The target is the small ribosomal subunit protein bS6m from Malacalcyonacea, possibly just one domain of it. The site spans a helix and the neighbouring strands, and the binder is a 122-residue nanobody. All complexes here are computer models, and the binding outcomes are predictions drawn from them, not measurements.

Target sequence: MPRYELSLITRTLNNEGLADVLRRVATLVMEKGGVVRKMENLGQQELPYRMRAHNEWHTYGRYFLFDMDIGPTQLPSFEKELKLDTDLIRPRLVKERPKKKVDEVLHCWTSYKKDSS

Starting nanobody: QVQLVESGGGLVQAGGSLRLSCAASGSISDFYFMGWYRQAPGKQRELVAVIFLQEVIIYADSVEGRSTISSDNAKNTVYLQLSSLKPEDTAVYYCNAYADISVAGDGEYDYWGQGTQVTVSS

Computed backbone of the complex, before any changes:
């Protein structure tokens, strides 16, 4: 099953709303026959530019990073459901490419700027 | 089948502390999330604290700064430490877990304990 990195930006929510979003996304991955391997809270941040989602403009969002497996045949329906979620501004999936150098754990997520501050 | 058993509830004076425990019948490392919810009489069940994949912790706004959720994998137990308790914290506290498919069995993924009563006297 291919591995993906899922970046989520949620709209500004109280903590209960954040927990609800995380429960929904994890449950959706499982319902599509996938597995969530890791989850990271990257924090609330000002967006690099104002983003429109679900008929609202957003200037702030909370970033989460998921490391997950999902079958490619489920990917269109999974992405469609993420886009319908009114609490998500921008879901973005990036396929992780398995390499012969799988002995280097750091490379599987170093393409994201989680430690750029 | 996963079973969750809460303990540590009771009567406490306002300003006091309690530590709640939730022991699971399976390995807690197999759970997508575990946490605590509470329900006061006549109110909806509400979040207290949740830990996702043992990595991301979210506390409800009402308890942030005075609660700590933690886990002990060797004991398959999740703890909730509550401090600076207020009468508004009076509720039945429920342990909740969501297991991955390998643990859940026949389509039951969302597990709840029986609850433990916390009563905070003014």
């Amino acid at each position: 099953m291919p591995r993906y990195e899922l970046s989520l930006i949620t709209r500004t929510l109280n903590n209960e709303g954040l927990a609800d979003v995380l429960r929904r996304v994890a449950t959706l991955v499982m319902e599509k026959g996938g597995v969530v391997r890791k989850m990271e809270n990257l924090g609330q941040q000002e967006l690099p530019y104002r983003m429109r989602a679900h008929n609202e403009w957003h200037t702030y969002g909370r970033y989460f990073l998921f490391d997950m497996d999902i079958g490619p045949t489920q990917l269109p329906s999974f992405e469609k459901e993420l886009k319908l979620d009114t609490d998500l501004i921008r879901p973005r999936l990036v396929k992780e490419r398995p390499k012969k150098k799988v002995d280097e754990v750091l490379h599987c997520w170093t393409s994201y700027k989680k430690d750029s501050s | 089948q996963v079973q969750l058993v809460e303990s540590g509830g009771g009567l406490v004076q306002a300003g006091g502390s309690l530590r709640l425990s939730c022991a699971a019948s399976g390995s807690i490392s197999d759970f997508y999330f575990m946490g605590w919810y509470r329900q006061a009489p006549g109110k909806q069940r509400e979040l207290v604290a949740v830990i996702f994949l043992q990595e991301v912790i979210i506390y409800a706004d009402s308890v942030e700064g005075r609660s700590t959720i933690s886990s002990d994998n060797a004991k398959n137990t999740v703890y909730l430490q509550l401090s600076s308790l207020k009468p508004e914290d009076t509720a039945v506290y429920y342990c909740n877990a969501y297991a991955d498919i390998s643990v859940a069995g026949d389509g039951e993924y969302d597990y709840w304990g029986q609850g433990t009563q916390v009563t905070v006297s003014s």

Numbering runs sequentially along each chain rather than following an antibody scheme. Every mutation is in the nanobody and is compared with the parent, the best design so far.

## Variant 1

Val50→Trp enlarges a CDR2 residue that grazes target Ala19. The variant scores below the parent. Trp50 reaches target Ala19 and Leu22, but binder Phe52 shifts from target Ala19 and Arg23 toward Ala26 and Phe66, suggesting that the large ring displaces its neighbour.

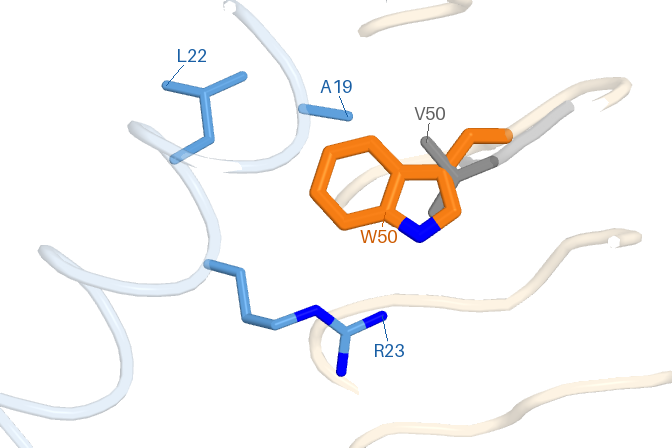
Val50→Trp beside target Ala19, Leu22 and Arg23, with the old side chain gray, the new one orange and target residues blue. Only one of the repeated predictions is pictured each time, with dashes for its possible hydrogen bonds; a bond that most other predictions lack is treated as absent in the text.

## Variant 2

Asn96→Leu replaces a CDR3 amide that hydrogen-bonds to target Arg23. Predicted binding is weaker. Leu96 finds no steady partner, and binder Phe52 also loses Arg23. A hydrocarbon side chain probably makes a poor neighbour for the arginine's charged tip.

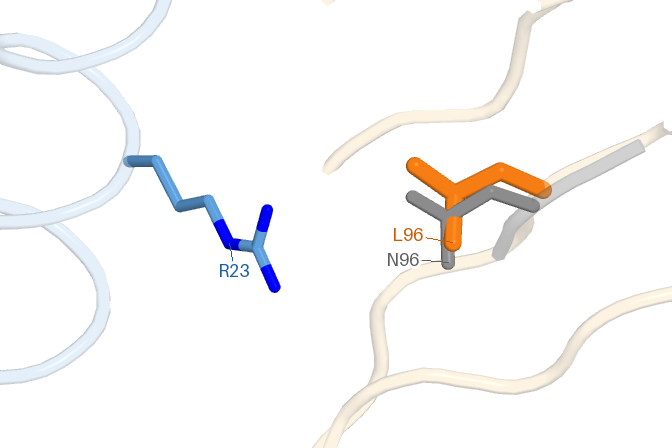
Asn96→Leu near target Arg23.

## Variant 3

Phe33→Trp expands a CDR1 ring lying against target Arg23. This is a better predicted binder and becomes the parent. Trp33 keeps the contact, although binder Asn96 loses its hydrogen bond to Arg23, and binder Glu55 now meets target Lys38. The broader indole may cover the arginine more effectively.

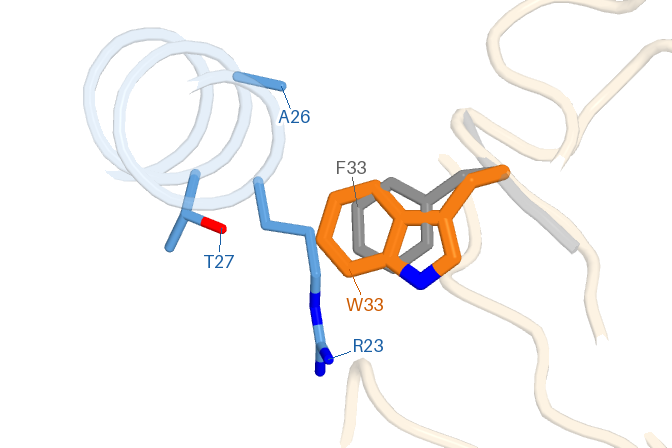
Phe33→Trp with target Arg23, Ala26 and Thr27.

## Variant 4

Trp33→Ile swaps that indole on target Arg23 for a branched aliphatic group. It scores below the parent. Ile33 still touches Arg23, so the likely difference is the flat aromatic face, which can interact favorably with a positive charge.

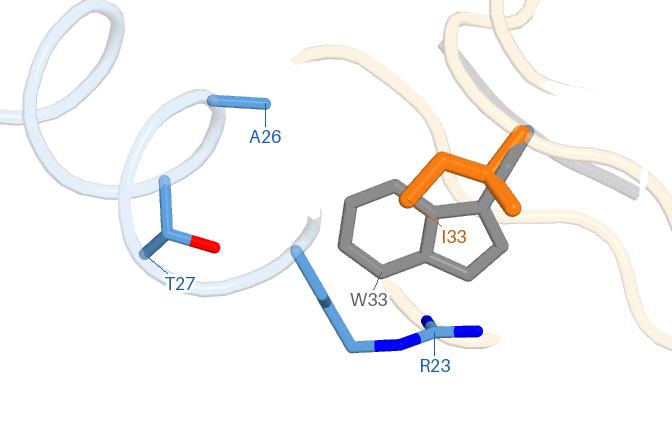
Trp33→Ile with target Arg23, Ala26 and Thr27.

## Variant 5

Val50→Pro alters the CDR2 residue in light contact with target Ala19. Predicted binding is far weaker, and the nanobody cannot be placed reliably. Proline restricts the backbone and lacks an amide hydrogen, so it may distort the start of CDR2.

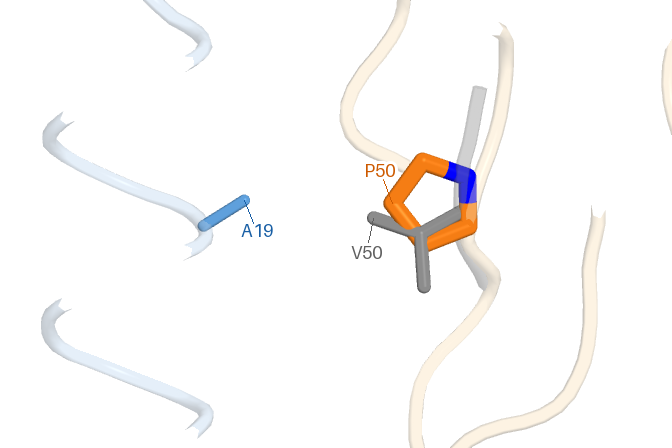
Val50→Pro near target Ala19.

## Variant 6

Phe52→His + Leu53→Phe + Tyr59→Phe all fall in CDR2. Phe52 touches target Ala19, Leu22, Arg23 and Met39; Leu53 touches target Val36, Lys38 and Met39; and Tyr59's backbone hydrogen-bonds to target Asn15. The variant scores far below the parent, with no dependable binding arrangement. Polar histidine may suit this greasy patch poorly, but the mutations cannot be separated.

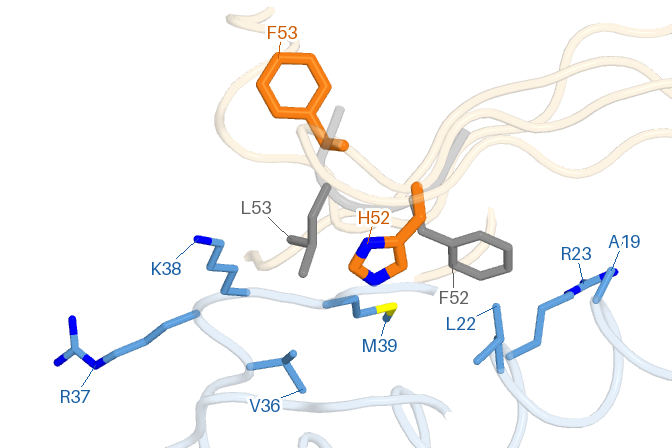
Phe52→His and Leu53→Phe overlaid on the parent's pose, near target Leu22, Arg23, Val36 and Met39.

## Variant 7

Tyr32→Val + Phe52→Ile + Glu55→Ser shrinks side chains in CDR1 and CDR2. Tyr32 touches target Ala26, Met30 and Val36 and hydrogen-bonds to Val36's backbone. Phe52 sits around target Leu22 and Met39, and Glu55 meets target Lys38. The result is a poorer predicted binder.

Val32 retains only target Met30, Ile52 loses target Ala19 and Arg23, and Ser55 hydrogen-bonds to the backbone of target Met39. Reduced coverage may outweigh the gains, though no single mutation can be blamed.

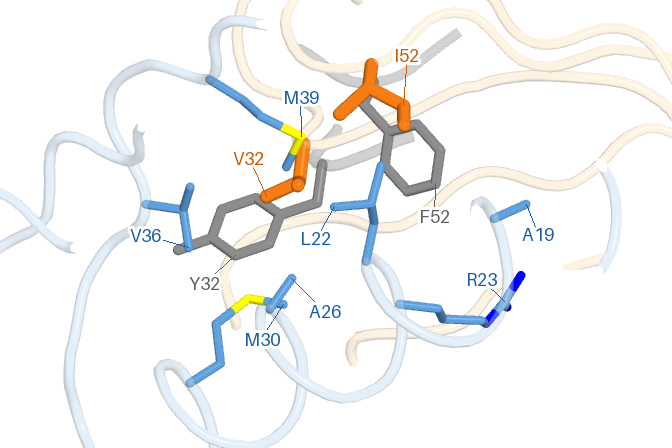
Tyr32→Val and Phe52→Ile near target Leu22, Ala26, Met30, Val36 and Met39.

## Variant 8

Tyr98→Ile removes a CDR3 ring resting on target Thr27 and Met30. Predicted binding is stronger, and the mutation is carried forward. Ile98 contacts target Arg23 instead. Binder Trp33 gains target Ala19 and Leu22, while binder Tyr32 leaves target Val36 to hydrogen-bond with Thr27. The smaller residue may let the loops settle against the helix.

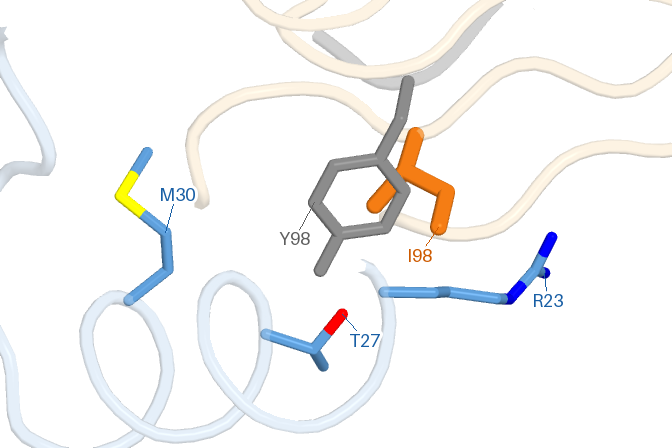
Tyr98→Ile with target Arg23, Thr27 and Met30.

## Variant 9

Leu53→Val shortens the CDR2 side chain over target Val36, Lys38 and Met39. It scores far below the parent. Val53 keeps the same partners, while binder Tyr32 swings back to target Val36 and binder Trp33 loses target Leu22. These shifts do not clearly explain so large a drop.

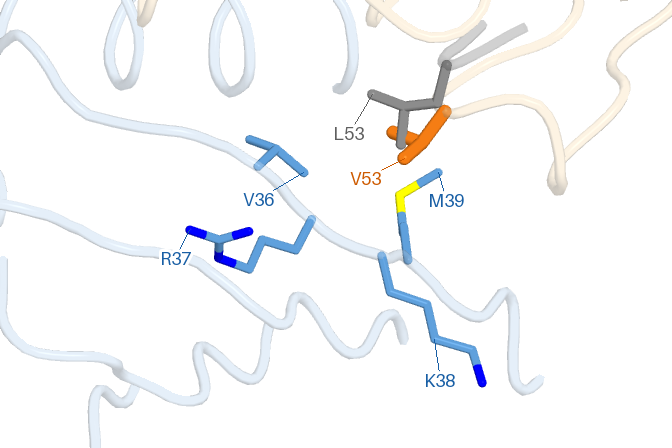
Leu53→Val beside target Val36, Arg37, Lys38 and Met39.

## Variant 10

Tyr32→Val + Val56→Tyr + Asp100→Asn changes a residue in each CDR. Tyr32 touches target Ala26 and Met30 and hydrogen-bonds to Thr27, Val56 touches target Met39, and Asp100 brushes target Met30. The variant scores above the parent and replaces it.

Tyr56 spreads across target Leu22, Met39, Asn41 and Phe64, hydrogen-bonding to Asn41. Val32 meets target Val36, and Asn100 touches target Val35 and hydrogen-bonds to Val36's backbone. Fuller coverage of the strands plausibly helps, but the credit belongs to the combination.

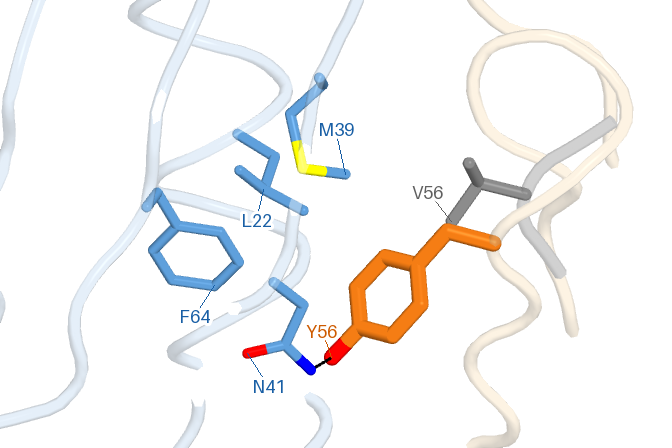
Val56→Tyr with target Leu22, Met39, Asn41 and Phe64.

## Variant 11

Ala99→Tyr enlarges a CDR3 residue that skims target Met30. Predicted binding is essentially unchanged, so the parent stays. Tyr99 also only skims Met30, suggesting that the added ring lies outside the interface.

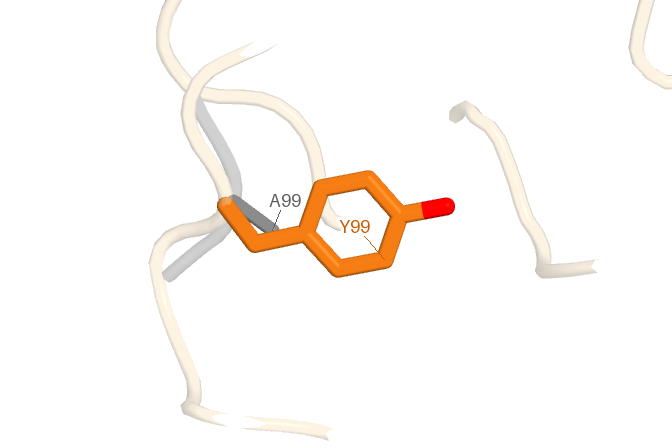
Ala99→Tyr, with no target residue close enough to draw.

## Variant 12

Ile58→Leu + Asn100→Ser + Tyr109→Phe makes conservative swaps in CDR2 and CDR3. Ile58 touches target Asn15, Leu18 and Ala19; Asn100 engages target Val35 and Val36; and Tyr109 touches target Thr27, Met30 and Glu31. This is a poorer predicted binder.

Leu58 and Phe109 keep their partners, whereas Ser100 loses the hydrogen bond to target Val36. Serine's shorter reach is a plausible cause, though it is not tested alone.

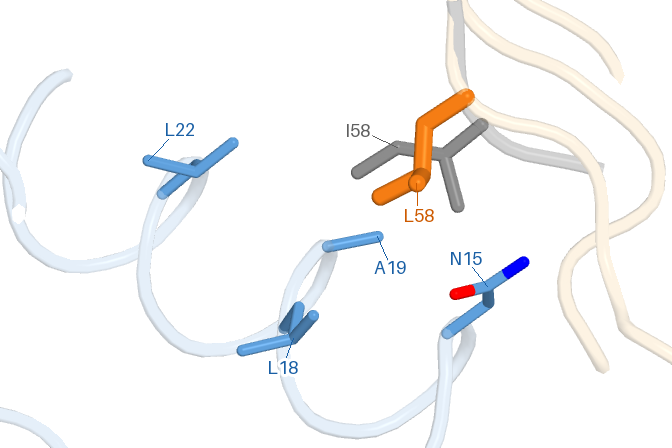
Ile58→Leu with target Asn15, Leu18, Ala19 and Leu22.

## Variant 13

Tyr59→Leu changes a CDR2 residue whose backbone hydrogen-bonds to target Asn15. It scores about level with the parent and is not kept. The bond survives, as expected when the side chain plays no part in it.

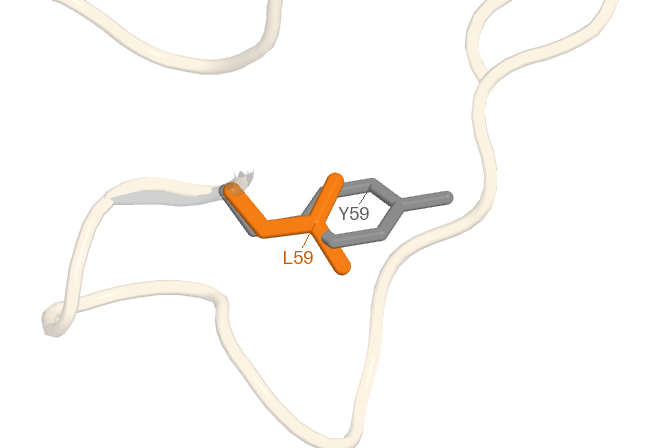
Tyr59→Leu, with no target residue close enough to draw.

## Variant 14

Ile98→Trp puts a large ring where isoleucine meets target Arg23. Predicted binding is much weaker. Trp98 keeps Arg23 and adds target Thr27, so lost contacts are not the explanation. Since isoleucine also outscores tyrosine here, bulky rings may hinder a close fit to the helix.

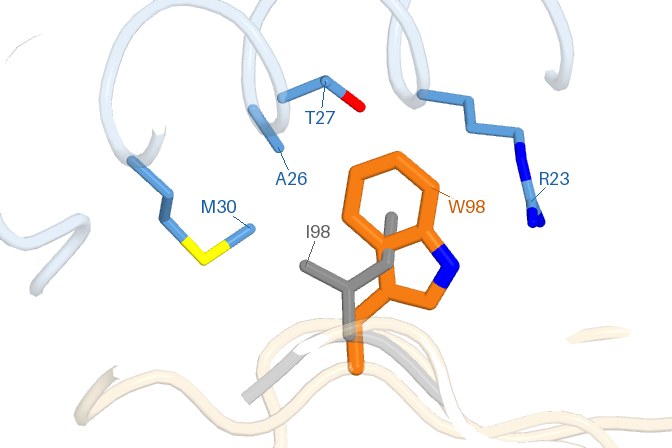
Ile98→Trp with target Arg23, Ala26, Thr27 and Met30.

## Variant 15

Phe52→Leu replaces the CDR2 ring now lying among target Leu22, Ala26, Met39 and Phe66. It is a comparable predicted binder, and the parent stays. Leu52 retains only Leu22 and Met39, suggesting that nonpolar contact with these matters more than aromaticity.

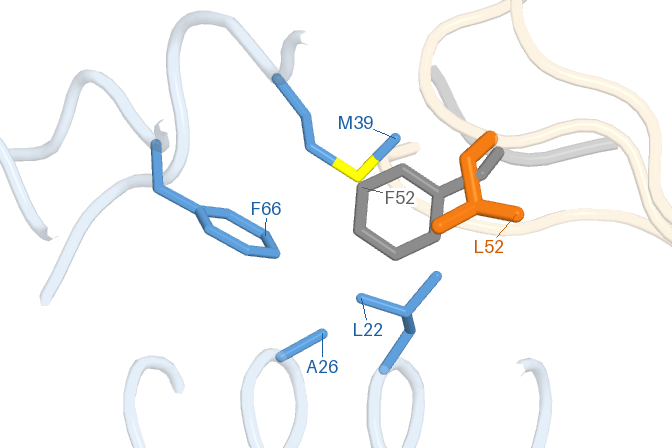
Phe52→Leu with target Leu22, Ala26, Met39 and Phe66.

## Variant 16

Leu53→Thr puts a small polar group in place of the leucine over target Val36, Lys38 and Met39. Predicted binding hardly changes, and Leu53 is retained. Thr53 touches only Lys38, while binder Leu47 gains target Ala19. The leucine's contacts seem dispensable in this parent, leaving the earlier drop with similarly shaped valine unexplained.

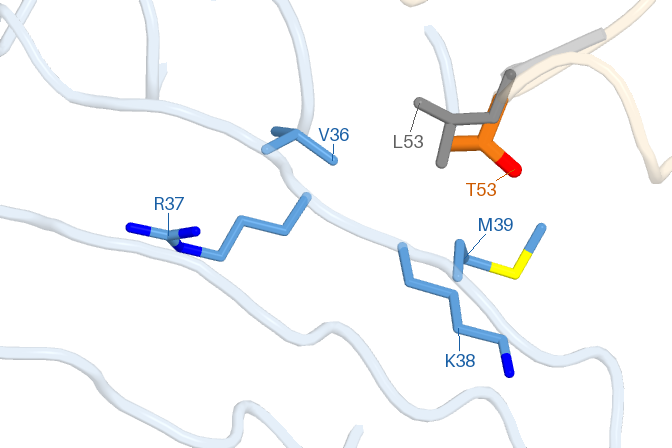
Leu53→Thr beside target Val36, Arg37, Lys38 and Met39.

## Variant 17

Leu53→Phe + Ile98→Trp + Asn100→Met adds bulk in CDR2 and CDR3. Leu53 covers target Val36, Lys38 and Met39, Ile98 meets target Arg23, and Asn100 engages target Val35 and Val36. The variant scores far below the parent.

Phe53 adds target Arg37, Trp98 moves to target Thr27 and Met30, and Met100 lacks the hydrogen bond to target Val36. Binder Trp33 also loses target Ala19 and Leu22. Trp98 causes a large drop alone and could account for this one, though the others may contribute.

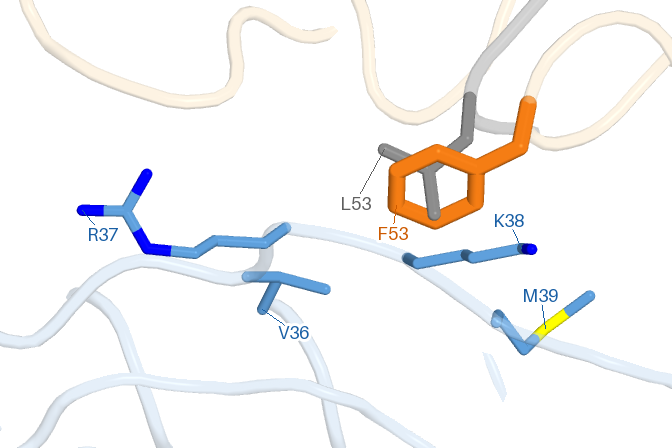
Leu53→Phe beside target Val36, Arg37, Lys38 and Met39.

## Variant 18

Phe52→Arg + Ile58→Val + Tyr109→Phe again involves CDR2 and CDR3. Phe52 sits among target Leu22, Ala26, Met39 and Phe66; Ile58 meets target Asn15, Leu18 and Ala19; and Tyr109 meets target Thr27, Met30 and Glu31. Predicted binding is far weaker, and the nanobody's placement becomes uncertain. Burying Arg52's charge in a hydrophobic patch is a likely cause, but it is not isolated.

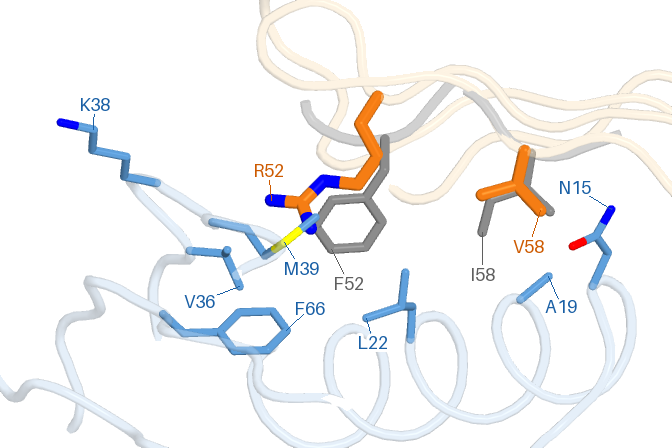
Phe52→Arg and Ile58→Val overlaid on the parent's pose, near target Asn15, Ala19, Leu22, Met39 and Phe66.

## Variant 19

Leu53→Asp introduces a negative charge where leucine touches target Val36, Lys38 and Met39. It scores about the same as the parent and is not kept. Asp53 touches Lys38 and hydrogen-bonds to Met39's backbone, while binder Tyr56 loses its hydrogen bond to target Asn41. Gains and losses may cancel.

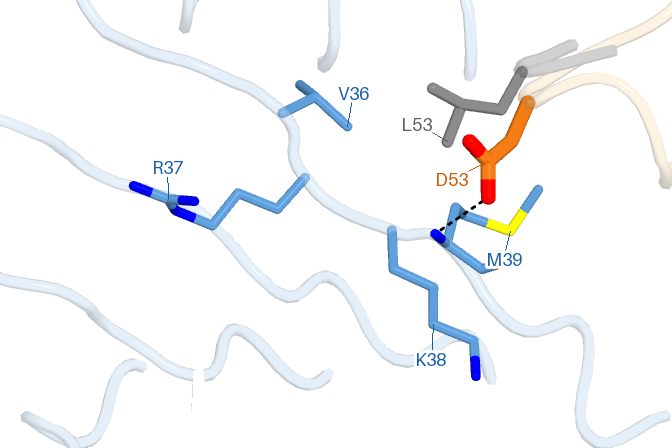
Leu53→Asp beside target Val36, Arg37, Lys38 and Met39.

## The best design

Variant 10 is the best overall, carrying Tyr32→Val + Phe33→Trp + Val56→Tyr + Tyr98→Ile + Asp100→Asn. Its predicted binding is far stronger than the starting nanobody's, and its interface is modelled with confidence.

Final nanobody: QVQLVESGGGLVQAGGSLRLSCAASGSISDFVWMGWYRQAPGKQRELVAVIFLQEYIIYADSVEGRSTISSDNAKNTVYLQLSSLKPEDTAVYYCNAIANISVAGDGEYDYWGQGTQVTVSS

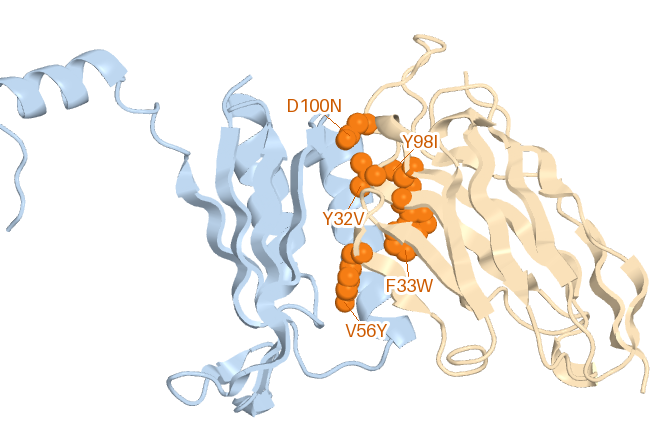
The final complex, with the target pale blue, the binder pale orange and side chains that differ from the start as orange spheres.

## What the predictions favor

Around target Arg23, the predictions favor a broad aromatic at binder position 33, a compact aliphatic residue at 98 and a hydrogen-bonding partner such as Asn96. Binder Asp110 adds a salt bridge there, though it is never varied.

Target Leu22 and Met39 suit a nonpolar phenylalanine or leucine at binder position 52. Along the strands, binder Val32, Tyr56 and Asn100 are favored as a set, combining packing with hydrogen bonds to target Asn41 and the Val36 backbone. Binder Ile58 and Tyr109 cover opposite ends of the helix, but their individual importance is untested.

Binder positions 59 and 99 accept the substitutions tried. Position 53 accepts threonine or aspartate in the final design, although valine scores far lower in an earlier parent. The predictions argue against tryptophan or proline at binder position 50, isoleucine at 33, leucine at 96 and large rings at 98. Polar or charged residues at 52 also look unfavorable, though that evidence comes only from combinations.